User: What surface of the target, an acylphosphatase from a Candidatus Woesearchaeota archaeon, does this 76-residue minibinder cover?

Target: MHGLWSKAQCKDADMIALSIIIKGRVQGVHYRRFAKQLADRLGLKGWIRNLENGDVEVLVQGARYKLEIFSEGLRKGPPNSRIDSIEIKKVKEDDFSGFSIIEQT

Starting binder: SSPPFRIFLRPLREYLDKIVHLTDKEVAEKKKKEFVAELKKKLKEAGITVSKAEMKEWEEIASIFAEPYIDINNNQ

The predicted pose of the binder on its target:
Amino acid sequence: MHGLWSKAQCKDADMIALSIIIKGRVQGVHYRRFAKQLADRLGLKGWIRNLENGDVEVLVQGARYKLEIFSEGLRKGPPNSRIDSIEIKKVKEDDFSGFSIIEQT
Amino acid sequence: SSPPFRIFLRPLREYLDKIVHLTDKEVAEKKKKEFVAELKKKLKEAGITVSKAEMKEWEEIASIFAEPYIDINNNQ
Repeated sequence: MHGLWSKAQCKDADMIALSIIIKGRVQGVHYRRFAKQLADRLGLKGWIRNLENGDVEVLVQGARYKLEIFSEGLRKGPPNSRIDSIEIKKVKEDDFSGFSIIEQT
Repeated sequence: SSPPFRIFLRPLREYLDKIVHLTDKEVAEKKKKEFVAELKKKLKEAGITVSKAEMKEWEEIASIFAEPYIDINNNQ
């Protein structure tokens, strides 16, 4: 999404990374596929995984406004999901090649 | 967030509330057009000029959100 915002707006606040924990009925409902599809379309990087306690964890990096759009999607989730809470923390940026679903083994 | 981000948030949330009840592609197109029109109205009221290209980008964002709901209903 090129040219939506001025260079000054983009450059000063653009690249941040978030750690997100989503609680609710978020496993077994295609939540990770929903999130990956959205992240890929927005050009966001990072990963998403299921946690053993039933939560979903996301690490996501990109332009602030795209992360706000992504977060609104996470709050709604895919069909048949129920989102009870979302915790968001700003974290240190890192190098990512894309957005991946991580399988726990 | 900046003023442009705040302007889109309420229209986006209202759109997202509507798409969870989608049943087909024609309804999705109608809701998308309504969202884009409401966003354009709010930007104009705020004195913010947007290009056709910028409004097309918002149409693409709206489509990204609708796709999972259309796909799941089409598989039912």

Advisor: It covers a mostly helical face. The target's L4, W5, F34, L38 and I69 offer nonpolar surface, as do P78 and P79 in a neighboring loop, alongside charged R41, E72 and K76. The binder meets this face with its first and third helices. Every structure here, and every gain, loss or lack of change, is computed rather than measured.

User: Binder L9, in helix 1, rests against target E72. What does L9→Y do?

Advisor: Predicted affinity decreases sharply. The tyrosine hydrogen-bonds to E72, but the binder shifts, and its R13 and P68 lose their packing against target E72 and F34, respectively. The ring may be too bulky here.

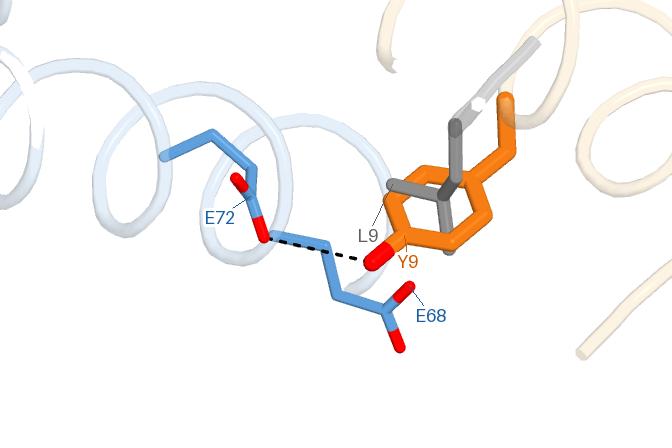
Binder L9→Y near target E68 and E72, with the old side chain gray, the new one orange and target residues blue. Each close-up shows one of several predicted models, with close polar atoms joined by dashes; the description keeps to bonds found in a majority of the models.

User: What about K52→E + W58→Y in helix 3? K52 has no lasting target contact, while W58 lies against target L4 and I69.

Advisor: This mutant scores far above the start and becomes the baseline. Neither new residue holds a steady contact, but the binder settles differently: its V20 reaches target P79, I64 reaches L42 and P68 reaches Q37, while helix 1 gives up some packing. Removing the large indole may permit this reseating, though neither swap is tested alone.

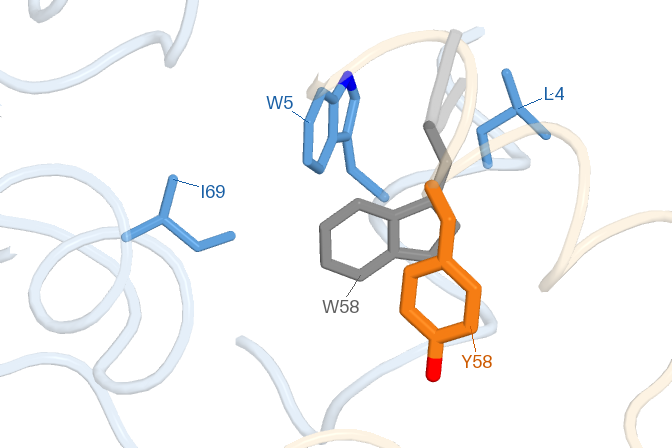
Binder W58→Y beside target L4, W5 and I69.

User: Binder F8 now grazes target I69, and binder I61 sits against it. How does F8→M + I61→M fare?

Advisor: The modelled interface deteriorates badly. Both methionines touch I69, and M61 also reaches target L42, but the binder moves and its V20 leaves target K76 and P79. Longer, flexible side chains may disturb the fit, with either swap possibly responsible.

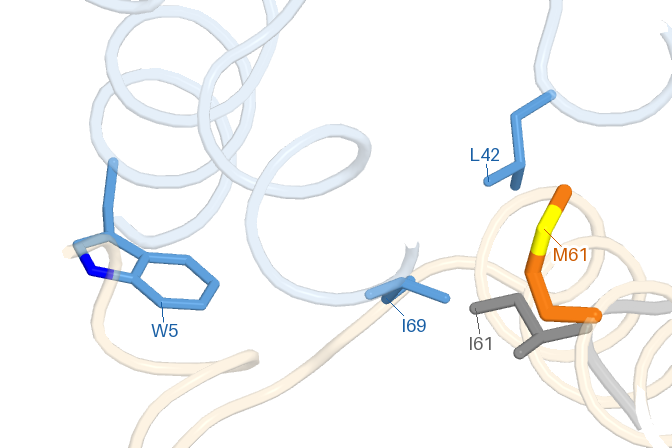
Binder I61→M with target W5, L42 and I69.

User: And K56→L + I64→D? Binder K56 makes no steady contact, and I64 leans on target R41 and L42.

Advisor: The pair is expected to reduce affinity greatly, and no reliable bound arrangement emerges. Aspartate might seem a partner for R41, but it removes nonpolar surface and brings charge near L42. That is a plausible cost, although K56→L could contribute.

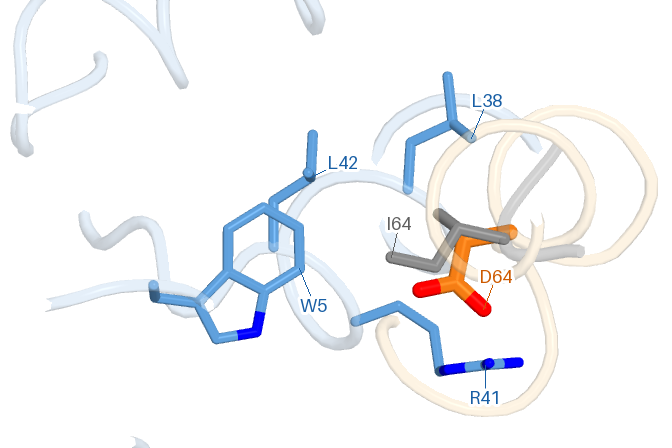
Binder I64→D, overlaid on the baseline pose, with target W5, L38, R41 and L42.

User: Binder F65 nestles against target L38, I69 and G73. What happens with F65→Y?

Advisor: It scores far below the baseline, and the binder cannot be placed with confidence. The added hydroxyl may be hard to accommodate in this particular design, but there are no trustworthy contacts to show why.

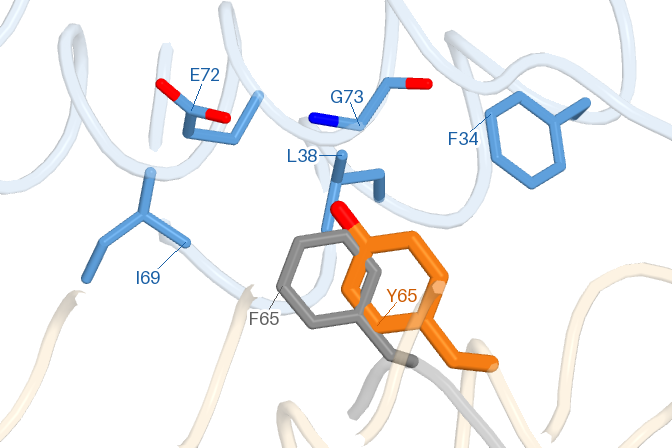
Binder F65→Y among target F34, L38, I69, E72 and G73.

User: What does I64→W do, where the isoleucine meets target R41 and L42?

Advisor: Predicted affinity falls steeply. Tryptophan keeps both partners, but the pose changes: binder L9 and L12 lose target E72, and binder V20 loses K76, despite new helix 1 contacts elsewhere. The larger ring probably forces a poorer overall fit.

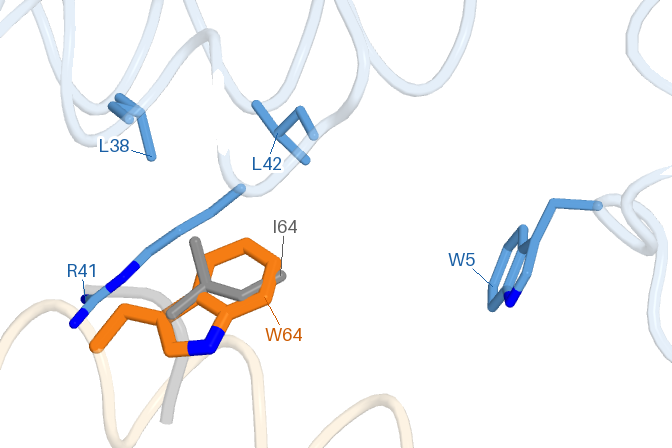
Binder I64→W near target W5, L38, R41 and L42.

User: How about K56→W + E67→W? Binder K56 has no regular partner, while E67 forms a salt bridge with target R41.

Advisor: The modelled interface deteriorates severely, leaving no dependable pose. Tryptophan cannot replace the charge pairing with R41, which may matter, but the effects of the two bulky additions cannot be separated.

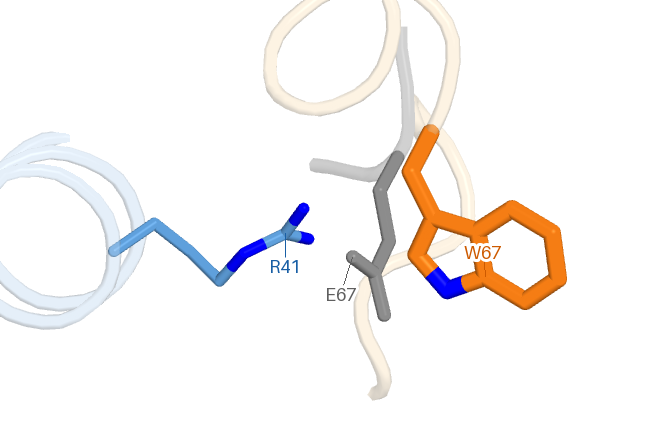
Binder E67→W, overlaid on the baseline pose, beside target R41.

User: Binder I72 contacts target H30, F34 and P79. What comes of I72→V?

Advisor: This swap is expected to reduce affinity substantially. Valine only brushes H30 and F34 and no longer reaches P79. The binder shifts, also separating its V20 from target P79 and its P68 from F34. Isoleucine's extra carbon seems to help seat this end of helix 3.

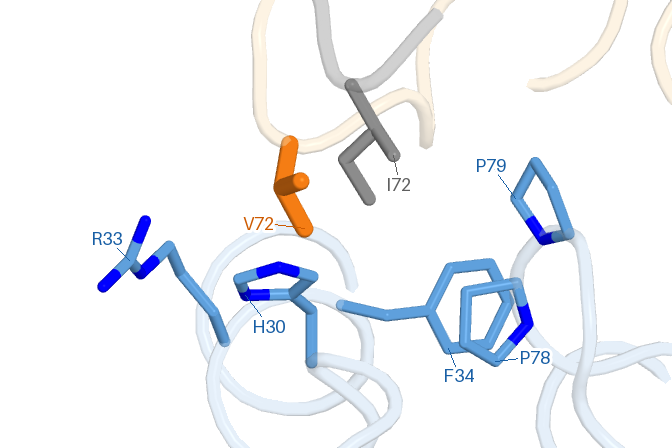
Binder I72→V with target H30, R33, F34, P78 and P79.

User: What about D17→Y + A53→S? Binder D17 forms a salt bridge with target K76, and A53 has no stable contact.

Advisor: The mutant scores far below the baseline. Neither new side chain engages the target steadily, and in the altered pose binder V20 loses target K76 and P79. The missing salt bridge is a likely cause, though A53→S is not ruled out.

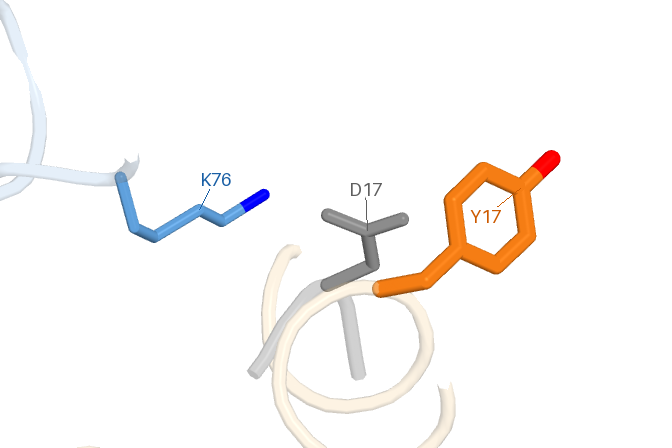
Binder D17→Y beside target K76.

User: Binder P68, within helix 3, touches target F34 and Q37. What does P68→I give?

Advisor: Predicted affinity increases, making this the new baseline. Isoleucine keeps both partners and adds target L38. Binder Y58 also gains target W5, while a few contacts elsewhere lapse. Fuller coverage of the nonpolar patch probably helps, and replacing proline restores a backbone NH that could steady the helix.

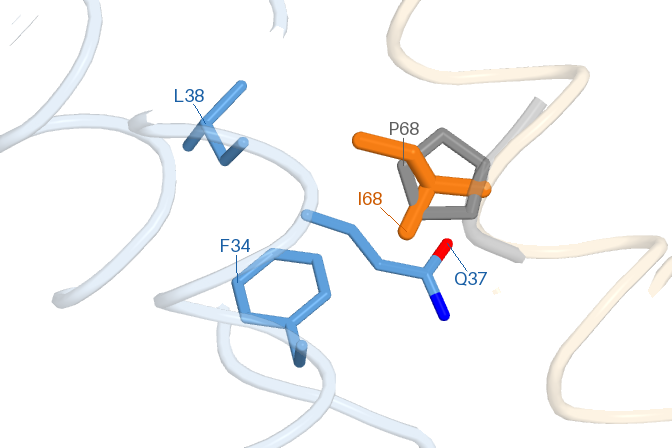
Binder P68→I against target F34, Q37 and L38.

User: And P11→L + I61→V? Binder P11, in helix 1, makes no lasting contact, and I61 rests on target I69.

Advisor: The modelled interface improves, and both swaps join the baseline. V61 retains target I69, and binder L9 now reaches it too, while L11 has no steady partner. A smaller residue at 61 may allow closer seating, or losing proline may benefit helix 1. The pairing leaves the credit uncertain.

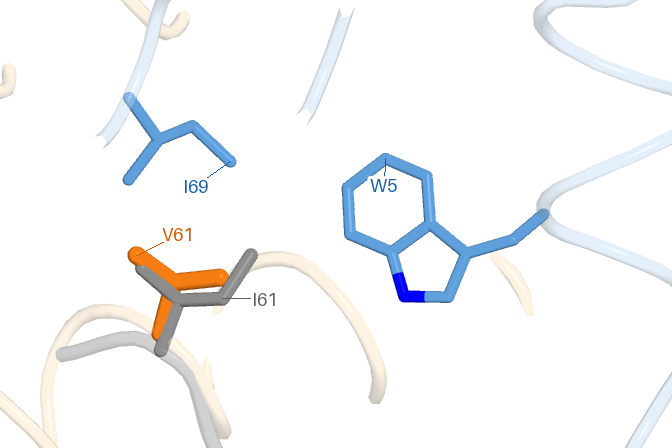
Binder I61→V near target W5 and I69.

User: Binder E57 touches target L4 and W5 and hydrogen-bonds to W5's backbone, while binder I68 covers target F34, Q37 and L38. What about E57→V + I68→T?

Advisor: Predicted affinity is essentially unchanged, so the baseline stays. V57 just skims target Y65, while T68 keeps F34 and hydrogen-bonds to R41. Binder D71 trades target R33 and Q37 for a salt bridge with R41. The new polar contacts may offset what is lost.

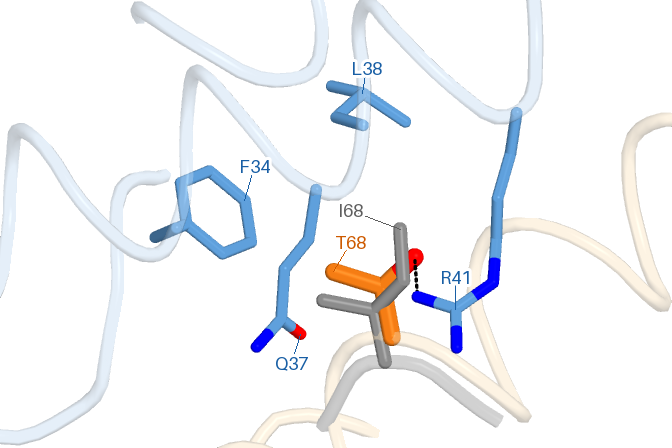
Binder I68→T with target F34, Q37, L38 and R41.

User: How does F65→Y + E67→D fare? Binder F65 lies against target L38, I69 and G73, and E67 pairs with R41.

Advisor: It scores level with the baseline and is not kept. Y65 on the binder touches target L38 and G73 and hydrogen-bonds to the backbone of I69 and G73, while D67 preserves the salt bridge. Tyrosine's earlier penalty therefore depends on context. The swaps adopted since, or E67→D itself, may let the hydroxyl find partners.

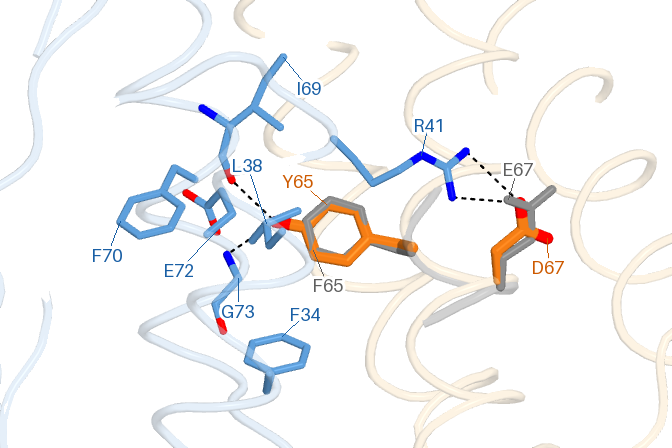
Binder F65→Y + E67→D with target F34, L38, R41, I69, F70, E72 and G73.

User: What about F5→L + R13→S? Binder F5 contacts target W5, Y65, E68 and I69. Binder R13 forms a salt bridge with target E72 but also sits near the positive R75.

Advisor: The modelled interface holds about even, and the baseline stands. Binder L5 keeps only target Y65, and S13 hardly reaches E72. Relief from repulsion by R75 might balance the lost salt bridge, but the contacts do not explain why shrinking F5 costs so little.

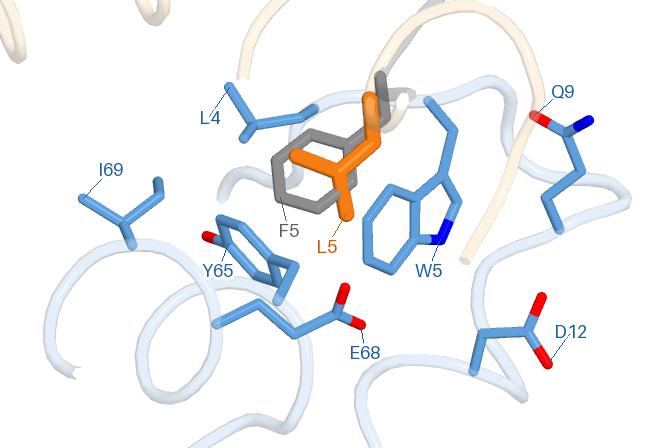
Binder F5→L near target L4, W5, Q9, D12, Y65, E68 and I69.

User: And F5→L + N75→D? F5 has those same partners, and binder N75, in a loop, makes a backbone hydrogen bond to target R33.

Advisor: Predicted affinity hardly moves, so neither swap is adopted. Leucine again retains just target Y65, while D75 lies against R33 and forms a salt bridge with it. That could mask a small loss, though both mutants suggest the ring at binder position 5 is dispensable.

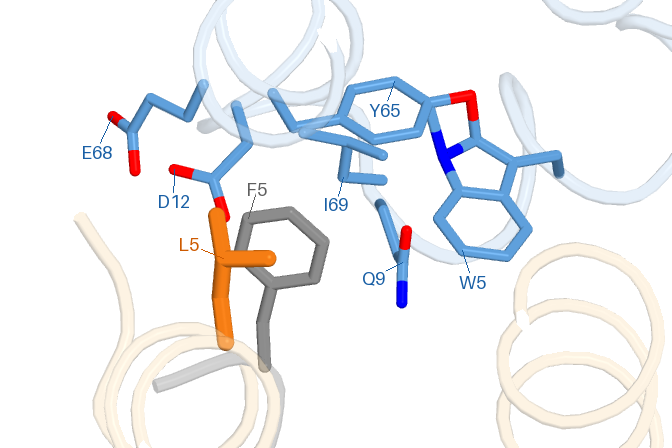
Binder F5→L with target W5, Q9, D12, Y65, E68 and I69.

User: Binder L16 leans on target K76. What does L16→M do?

Advisor: The mutant scores about the same as the baseline, which remains in place. Methionine touches target E72 and G73 as well as K76, and binder R13 is no longer close to target R75. The wider reach may be offset by the cost of ordering a flexible side chain.

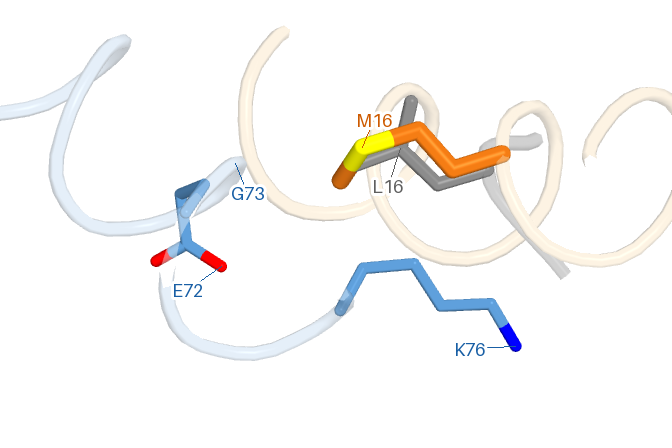
Binder L16→M beside target E72, G73 and K76.

User: What about I48→E + T49→K, in a binder loop where neither residue steadily touches the target?

Advisor: The pair is expected to leave affinity much as it is, and is not carried forward. Both new residues also stay off the interface, which probably explains why their charges matter little.

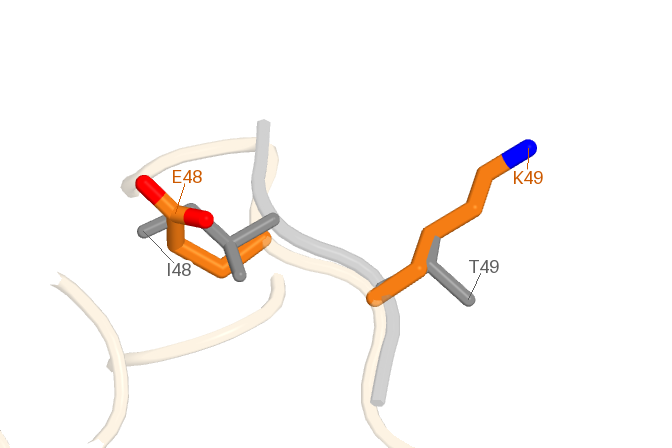
Binder I48→E + T49→K, with no target residue near enough to draw.

User: Which design is best overall, and what does this target want from a binder?

Advisor: The best carries P11→L + K52→E + W58→Y + I61→V + P68→I. It scores far above the start, with a confidently predicted interface.

Final binder: SSPPFRIFLRLLREYLDKIVHLTDKEVAEKKKKEFVAELKKKLKEAGITVSEAEMKEYEEVASIFAEIYIDINNNQ

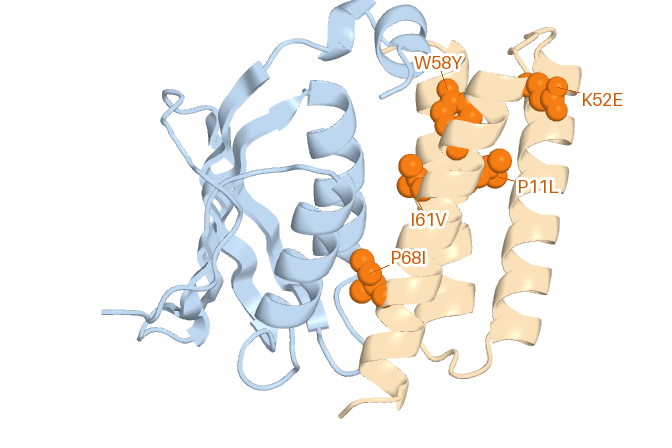
The final complex, with the target pale blue, the binder pale orange and side chains that differ from the start as orange spheres.

The predictions favor closely fitted nonpolar side chains along helix 3: valine at binder position 61 against target I69, isoleucine at 64 against R41, phenylalanine at 65 over L38, I69 and G73, and isoleucines at 68 and 72 around F34. Binder Y69 and V20 cover target P79, with Y69 also hydrogen-bonding to G77's backbone, though neither is varied. Tyrosine at 58 and leucine at 11 belong to favorable pairs of swaps, so their separate worth is unknown.

Around that core, the predictions favor keeping acidic residues at binder positions 17 and 67, facing target K76 and R41. Positions 5, 13, 16 and the loop at 48 and 49 appear more forgiving, and tyrosine at 65 is tolerated only in some contexts. The changes to avoid are large aromatics at 9 or 64, shortening I72, and probably a charge at 64 or methionines at 8 and 61 together. An added contact counts for little in these models when the rest of the binder has to move to make it.